# Editing a nanobody against a chytrid BolA protein

The site on this BolA protein from Chytriomycetaceae posed a problem of grip. Much of it was loop, rich in glycine, alanine and serine, with little side chain to hold, while a helix and strands alongside mixed hydrophobic and polar groups. All structures and changes in binding described here were computed, not measured.

Target: MFQAARTLALRSTPLRRFSAAAAAATGLTQGEERIYKLLQSSLAPAKLNVKDVSGGCGAMYAVEVASVKFKGQSLVKQHRMVVAAIEEEIKSAHGVQIKTEVAEN

Starting nanobody: EVQLVESGGGLVQTGDSLRLSCAASGSLDGLNYMAWFRQAPGKQRELVARVLYDGRTEYADFAKVRFTISRDTAKQTVYLQMSSLRPEDTAVYYCAVVIYHIVYWGQGTQVTVSS

Predicted structure:
Amino acid sequence: MFQAARTLALRSTPLRRFSAAAAAATGLTQGEERIYKLLQSSLAPAKLNVKDVSGGCGAMYAVEVASVKFKGQSLVKQHRMVVAAIEEEIKSAHGVQIKTEVAEN
Amino acid sequence: EVQLVESGGGLVQTGDSLRLSCAASGSLDGLNYMAWFRQAPGKQRELVARVLYDGRTEYADFAKVRFTISRDTAKQTVYLQMSSLRPEDTAVYYCAVVIYHIVYWGQGTQVTVSS
């Protein structure tokens, strides 16, 4: 993270090419990327898609996820597993549109 | 589960006002917010306005001056009062209710604003 801070050269200046544009090279907003990483680490998904569907304000995300961890779980439980995985990123004012699929081995 | 019934859309002239209604059936325990979204032809669905569980309201920049969201808690109904309508407001307007972070959508209601 490169911020205009008052401490001595918080980070080496020769690495100035690290920017929001470089982070966006994945094609995701920062909110989308954080949610993606949480789902990736928690659910080991075979397929994963995360998209802000509120016009960019982060109020609503659409999540599509396929995981072997959903095997034997009801649809309600699968959706609850998704919400639990991203709880740190979603606040009381956030919504998630969830589509889950049991991944095959 | 929660079911949503939208009404109030239609064809109006530039400068007209229109009030959209969305009645929710079922329990709203765990409500995060109720909201209106819209989707114009060829564009992504976008938030217009929302009313949070605690009554606070939030608006998209394009809606701040001309639109008012409100909620009748007893009727479990959210309204969008739209004033000074313009052709660029033409869209399908969707009601959304978010409970325990899960979204429930209405079927959408068409608003068309002619010159």
């Amino acid at each position: 993270m490169f911020q205009a801070a008052r401490t001595l050269a918080l980070r080496s200046t020769p690495l100035r090419r690290f920017s929001a544009a470089a982070a966006a090279a994945t094609g995701l907003t920062q909110g989308e990327e954080r949610i993606y990483k949480l789902l990736q680490s928690s659910l080991a998904p075979a397929k994963l898609n995360v998209k802000d569907v509120s016009g960019g304000c982060g109020a609503m995300y659409a999540v599509e996820v396929a995981s072997v961890k959903f095997k034997g779980q009801s649809l309600v439980k699968q959706h609850r597993m998704v919400v639990a995985a991203i709880e740190e990123e979603i606040k009381s004012a956030h919504g998630v549109q969830i589509k889950t699929e049991v991944a095959e081995n | 589960e929660v079911q949503l019934v939208e009404s109030g859309g239609g064809l109006v002239q530039t400068g007209d006002s229109l009030r959209l209604s969305c009645a929710a059936s079922g329990s709203l325990d765990g409500l995060n917010y109720m909201a209106w979204f819209r989707q114009a032809p060829g564009k992504q669905r976008e938030l217009v306005a929302r009313v949070l569980y605690d009554g606070r309201t939030e608006y998209a920049d394009f809606a701040k001056v001309r639109f008012t969201i409100s909620r009748d808690t007893a009727k479990q109904t959210v309204y969008l009062q739209m004033s000074s309508l313009r052709p660029e407001d033409t869209a399908v307007y969707y009601c959304a209710v978010v409970i325990y972070h899960i979204v429930y959508w209405g079927q959408g209601t068409q608003v068309t604003v002619s010159s």

Residues were numbered sequentially along each chain, not by an antibody scheme. Initially, the binder's CDR1 and CDR2 met the target loops, CDR3 reached the helix and the strand around target Val96, and the framework covered target Ser54, Met60 and Gln97. Each round edited the best design so far and was compared with it.

## 1. Position 101

Proline in place of His101, in CDR3, appeared to weaken modelled binding. Histidine had packed against target Val83, Ile90 and Ser92, hydrogen-bonded to the backbone of Lys91 and Hie94's neighbouring loop, and paired main chains with Val96. The variant could not be placed reliably. Proline lacks a backbone NH, which may have disrupted the pairing.

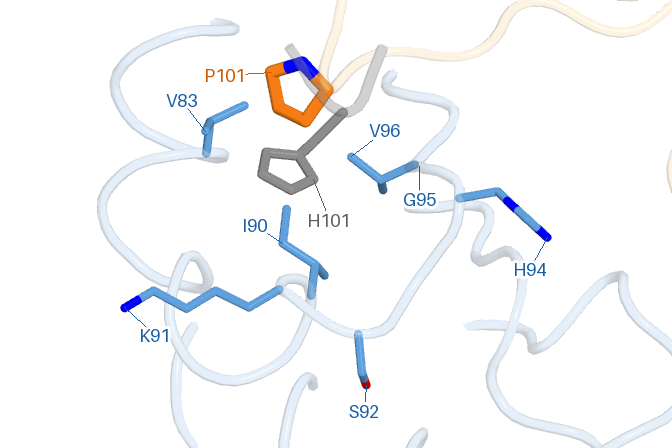
Proline in place of His101 near target Val83, Ile90 and Val96, with old side chains gray, new ones orange and target residues blue. In every panel, a dashed line is a polar contact in that particular model; the description keeps to bonds found in a majority of the models.

## 2. Position 33

Arginine in place of Tyr33, in CDR1, produced weaker predicted binding. Tyrosine had hydrogen-bonded to the backbone of target Ala59 and rested on Ala93. No dependable arrangement emerged, but a flexible cation plausibly suited this uncharged patch less than a ring.

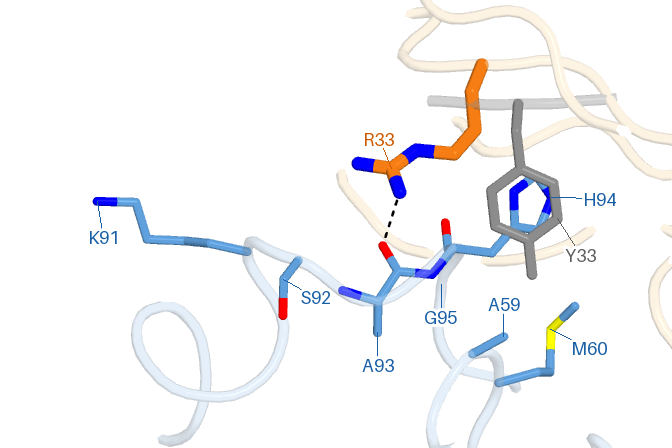
Arginine in place of Tyr33 near target Ala59, Met60 and Ala93.

## 3. Position 32

With alanine in place of Asn32, in CDR1, predicted binding was impaired. Asparagine had touched target Ser92 and hydrogen-bonded to its backbone. The variant's position was uncertain, though losing the amide may have loosened this edge.

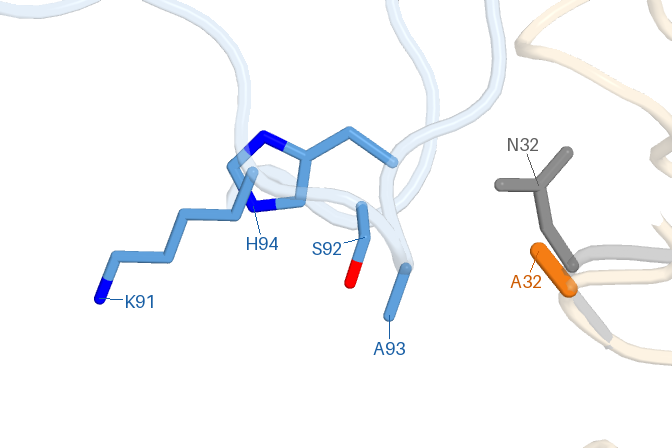
Alanine in place of Asn32 near target Ser92 and Ala93.

## 4. Positions 98, 101 and 103

Glutamine in place of Val98, tyrosine in place of His101 and tryptophan in place of Val103 gave a predicted loss. The original CDR3 residues had covered target Gly95, the Val83 and Ile90 patch, and Met60 and Gln97, respectively. All three grew, suggesting crowding, but the complex was unresolved and no single edit could be blamed.

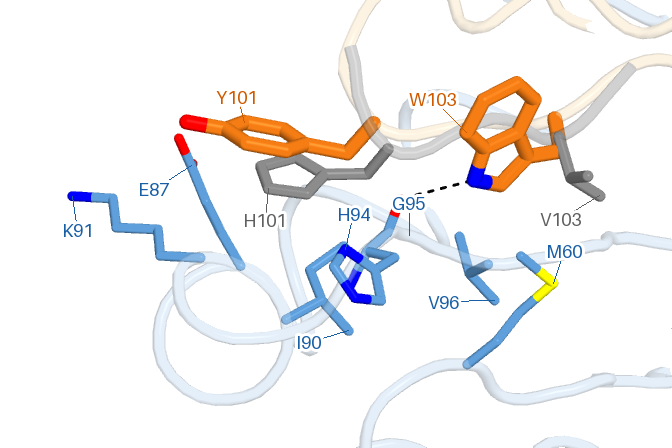
Tyrosine in place of His101 and tryptophan in place of Val103 near target Met60, Ile90 and Val96.

## 5. Position 98

Leucine in place of Val98 reduced predicted engagement. Valine had sat against target Gly95, where the partner surface is bare backbone. The longer side chain perhaps did not fit, although no trustworthy model showed this.

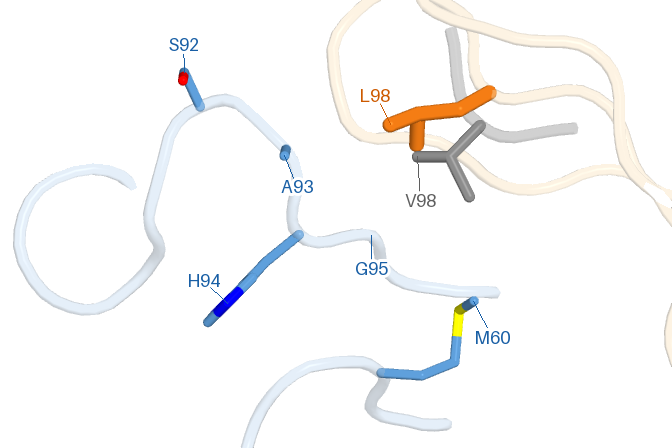
Leucine in place of Val98 near target His94 and Gly95.

## 6. Positions 33, 100 and 102

The variant with isoleucine in place of Tyr33, leucine in place of Tyr100 and tyrosine in place of Ile102 was predicted to bind less strongly. Isoleucine could not reproduce tyrosine's bond to target Ala59. In CDR3, Tyr100 had held no lasting contact and Ile102 had only grazed target Val83, Val96 and Ile98. With no clear placement, the cause remained open.

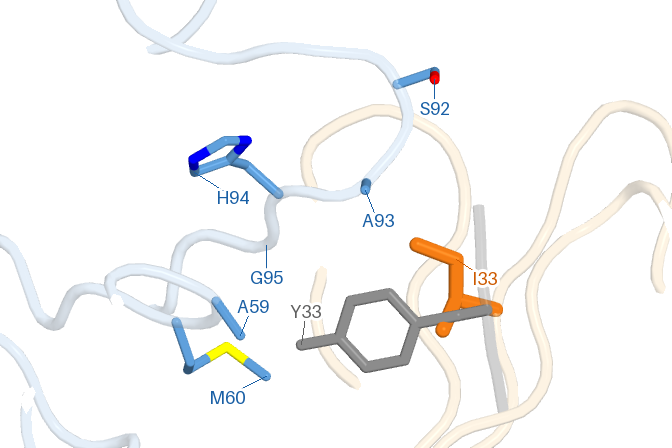
Isoleucine in place of Tyr33 near target Ala59 and Ala93, with the variant laid onto the earlier design's pose.

## 7. Positions 52, 57 and 101

Phenylalanine in place of Leu52, isoleucine in place of Thr57 and arginine in place of His101 produced weaker modelled binding. In CDR2, Leu52 had rested on target Ala93, while Thr57 had no consistent partner. Histidine's bonds to the target loop were also at stake, but the variant's orientation was doubtful and the effects were inseparable.

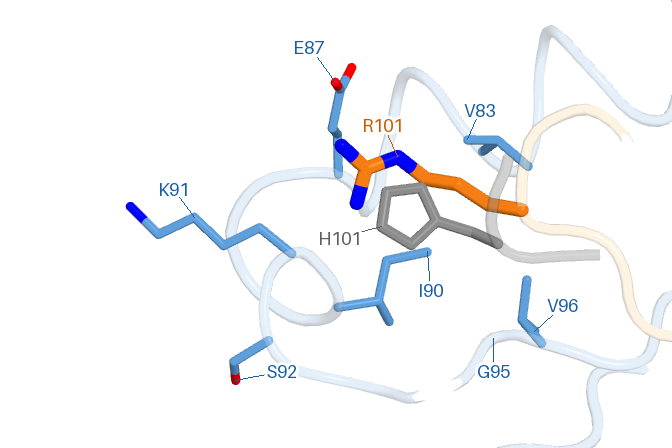
Arginine in place of His101 near target Val83, Ile90 and Lys91.

## 8. Position 100

With glutamine in place of Tyr100, predicted binding improved. Where tyrosine had found no regular partner, glutamine hydrogen-bonded to target Arg80 through both side chain and backbone, and binder Ile102 settled onto target Val83. A flexible hydrogen-bond acceptor probably suited the arginine. The edit was carried forward.

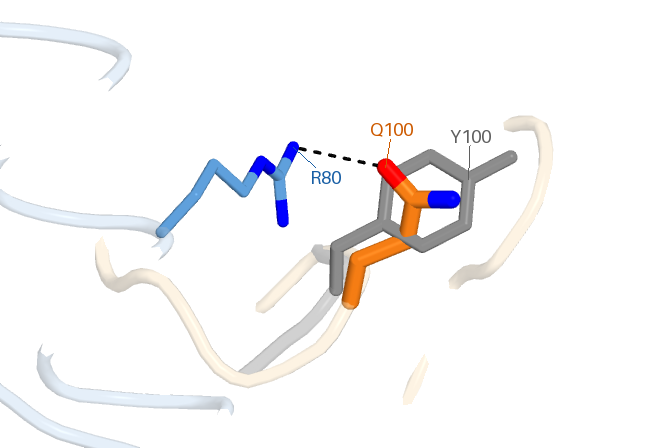
Glutamine in place of Tyr100 beside target Arg80.

## 9. Position 100

Glutamate in place of Gln100 brought essentially no predicted change. A salt bridge to target Arg80 replaced the hydrogen bonds, and the cost of desolvating a charge may have offset the added attraction. Glutamine stayed.

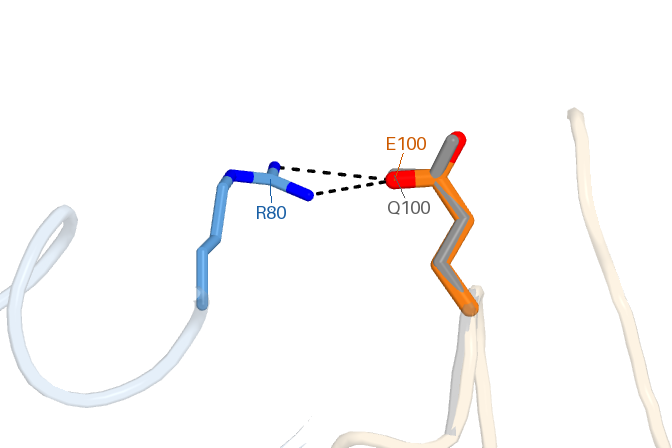
Glutamate in place of Gln100 beside target Arg80.

## 10. Position 103

Serine in place of Val103 greatly improved predicted engagement. Valine had packed against target Met60, Val96 and Gln97. Serine kept the Met60 contact and the main-chain pairing with Val96, and added a hydrogen bond to the Val96 backbone. In the framework, Arg45 took over from Trp105 in bonding to target Gln97, and Trp105 met Met60. A small hydroxyl-bearing residue apparently suited the strand's polar edge, and it was retained.

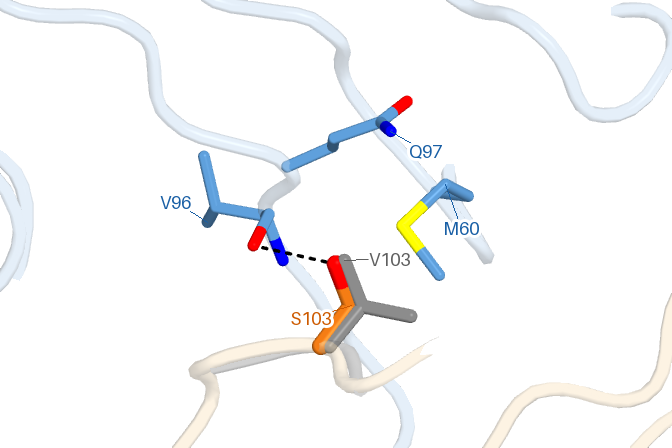
Serine in place of Val103 beside target Met60, Val96 and Gln97.

## 11. Position 101

The variant with arginine in place of His101 was predicted to bind far less strongly. Arginine kept the contacts with target Val83, Ile90 and Val96, but packed on Lys91 instead of Ser92 and bonded to the backbone of Ile90 instead of His94. Binder Arg45 gained a main-chain bond to target Gly55. Leaving the His94 backbone unpartnered may have been costly. Histidine stayed.

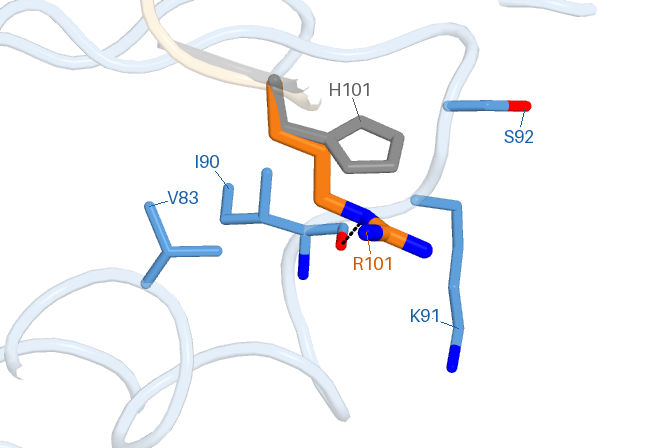
Arginine in place of His101 near target Val83, Ile90 and Lys91, with the old binder laid onto the new pose.

## 12. Position 56

Serine in place of Arg56, in CDR2, left modelled binding about the same. Neither residue engaged the target persistently, and the edit was not adopted.

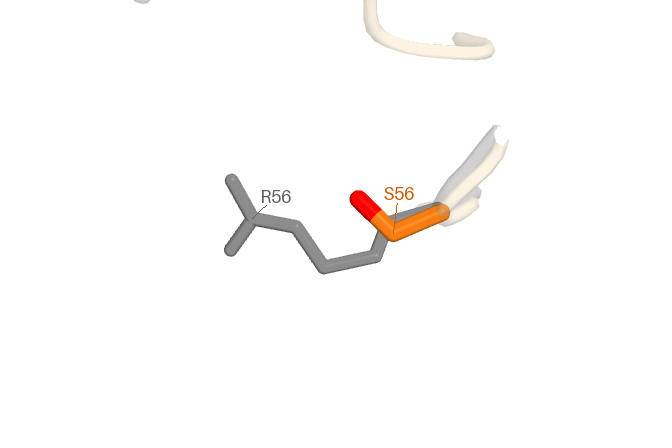
Serine in place of Arg56, with no target residue close enough to draw.

## 13. Positions 33, 56 and 101

With tryptophan in place of Tyr33, serine in place of Arg56 and arginine in place of His101, predicted binding improved. Tryptophan gave up tyrosine's bond to target Ala59, but spread over Ala59, Met60, Ala93 and His94 and bonded to the backbone of Ser92 and His94. Arg101 sat as in round 11, and Ser56 made no contact. Binder Leu47 paired main chains with target Ser54 and binder Ile102 reached target Ile98, while binder Asn32 lost its hydrogen bond.

Tryptophan may have supplied the His94 bond that arginine gave up, although it was never tested alone. All three edits were carried forward.

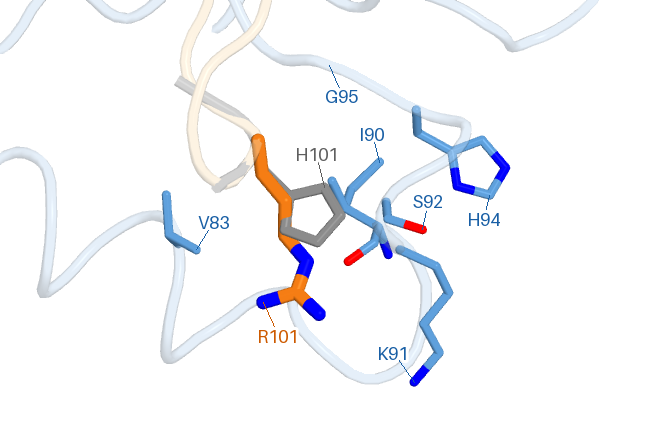
Arginine in place of His101 near target Val83, Ile90, Lys91 and His94.

## 14. Position 53

Isoleucine in place of Tyr53, in CDR2, made no real difference to predicted binding. Neither side chain held a contact with the target, and tyrosine was kept.

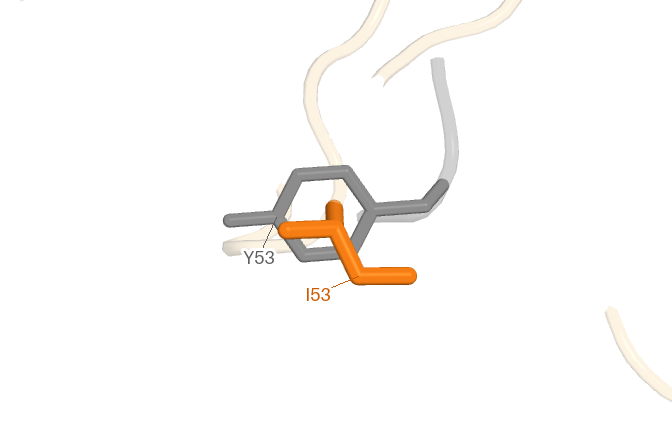
Isoleucine in place of Tyr53, with no target residue close enough to draw.

## 15. Position 101

Histidine in place of Arg101 reduced predicted engagement. Histidine bonded to the backbone of target Lys91 and His94 rather than Ile90, and binder Asn32 regained its bond to target Ser92. However, binder Trp33 lost its bonds to target Ser92 and His94, along with its packing on His94. This suggested that histidine and tryptophan competed for the same loop, so that the preferred residue at 101 depended on position 33. Arginine stayed.

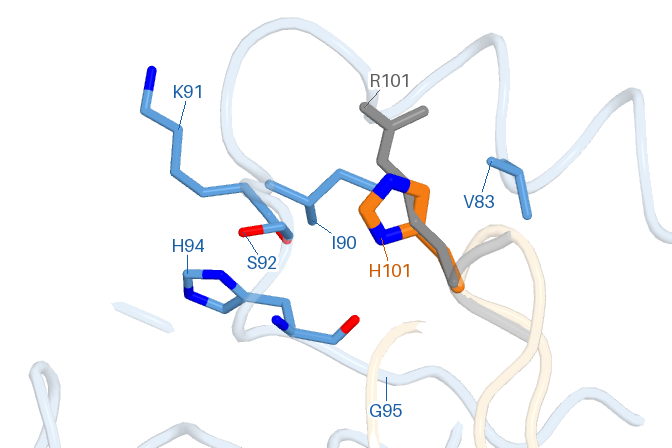
Histidine in place of Arg101 near target Ile90, Lys91 and His94.

## 16. Positions 101, 102 and 103

Serine in place of Arg101, leucine in place of Ile102 and glutamine in place of Ser103 were predicted to weaken binding greatly. This stretch had packed against target Met60, Val83, Ile90, Lys91 and Ile98 and paired with Val96. No credible complex was obtained. Lost packing at 101 or crowding at 103 was plausible, but neither was isolated.

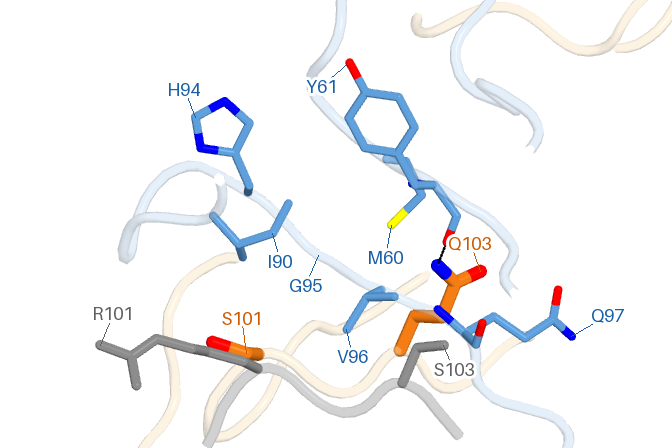
Serine in place of Arg101 and glutamine in place of Ser103 near target Met60, Ile90 and Val96.

## The resulting design and what the target favored

The best design overall came from round 13 and carried Trp33, Ser56, Gln100, Arg101 and Ser103. It was predicted to bind far better than the start, with a confidently modelled interface.

Final nanobody: EVQLVESGGGLVQTGDSLRLSCAASGSLDGLNWMAWFRQAPGKQRELVARVLYDGSTEYADFAKVRFTISRDTAKQTVYLQMSSLRPEDTAVYYCAVVIQRISYWGQGTQVTVSS

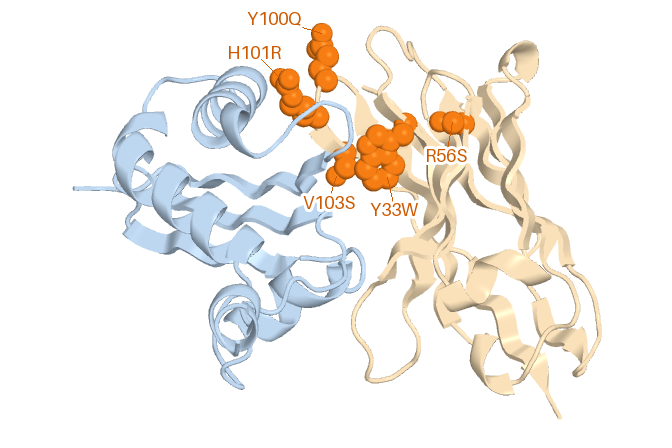
The whole final complex, with the target pale blue, the binder pale orange and side chains that differ from the start as orange spheres.

The predictions favored a binder that satisfied the target's exposed backbone. CDR3 positions 101 and 103 paired with target Val96, with small, polar serine preferred at 103 and Ile102 covering target Val83 and Ile98. Position 33 favored an aromatic hydrogen-bond donor. Arginine at 101 was preferred alongside Trp33 and histidine alongside Tyr33, each pairing supplying a bond to the target His94 backbone. Glutamine or glutamate suited position 100, although its contact with target Arg80 was not evident in the final model. Framework residues Phe37, Gln44, Arg45, Leu47 and Trp105 completed the interface, while positions 53 and 56 tolerated the edits tried.

The predictions argued against proline at 101, arginine at 33, alanine at 32, leucine at 98, and arginine at 101 without a partner for the target loop.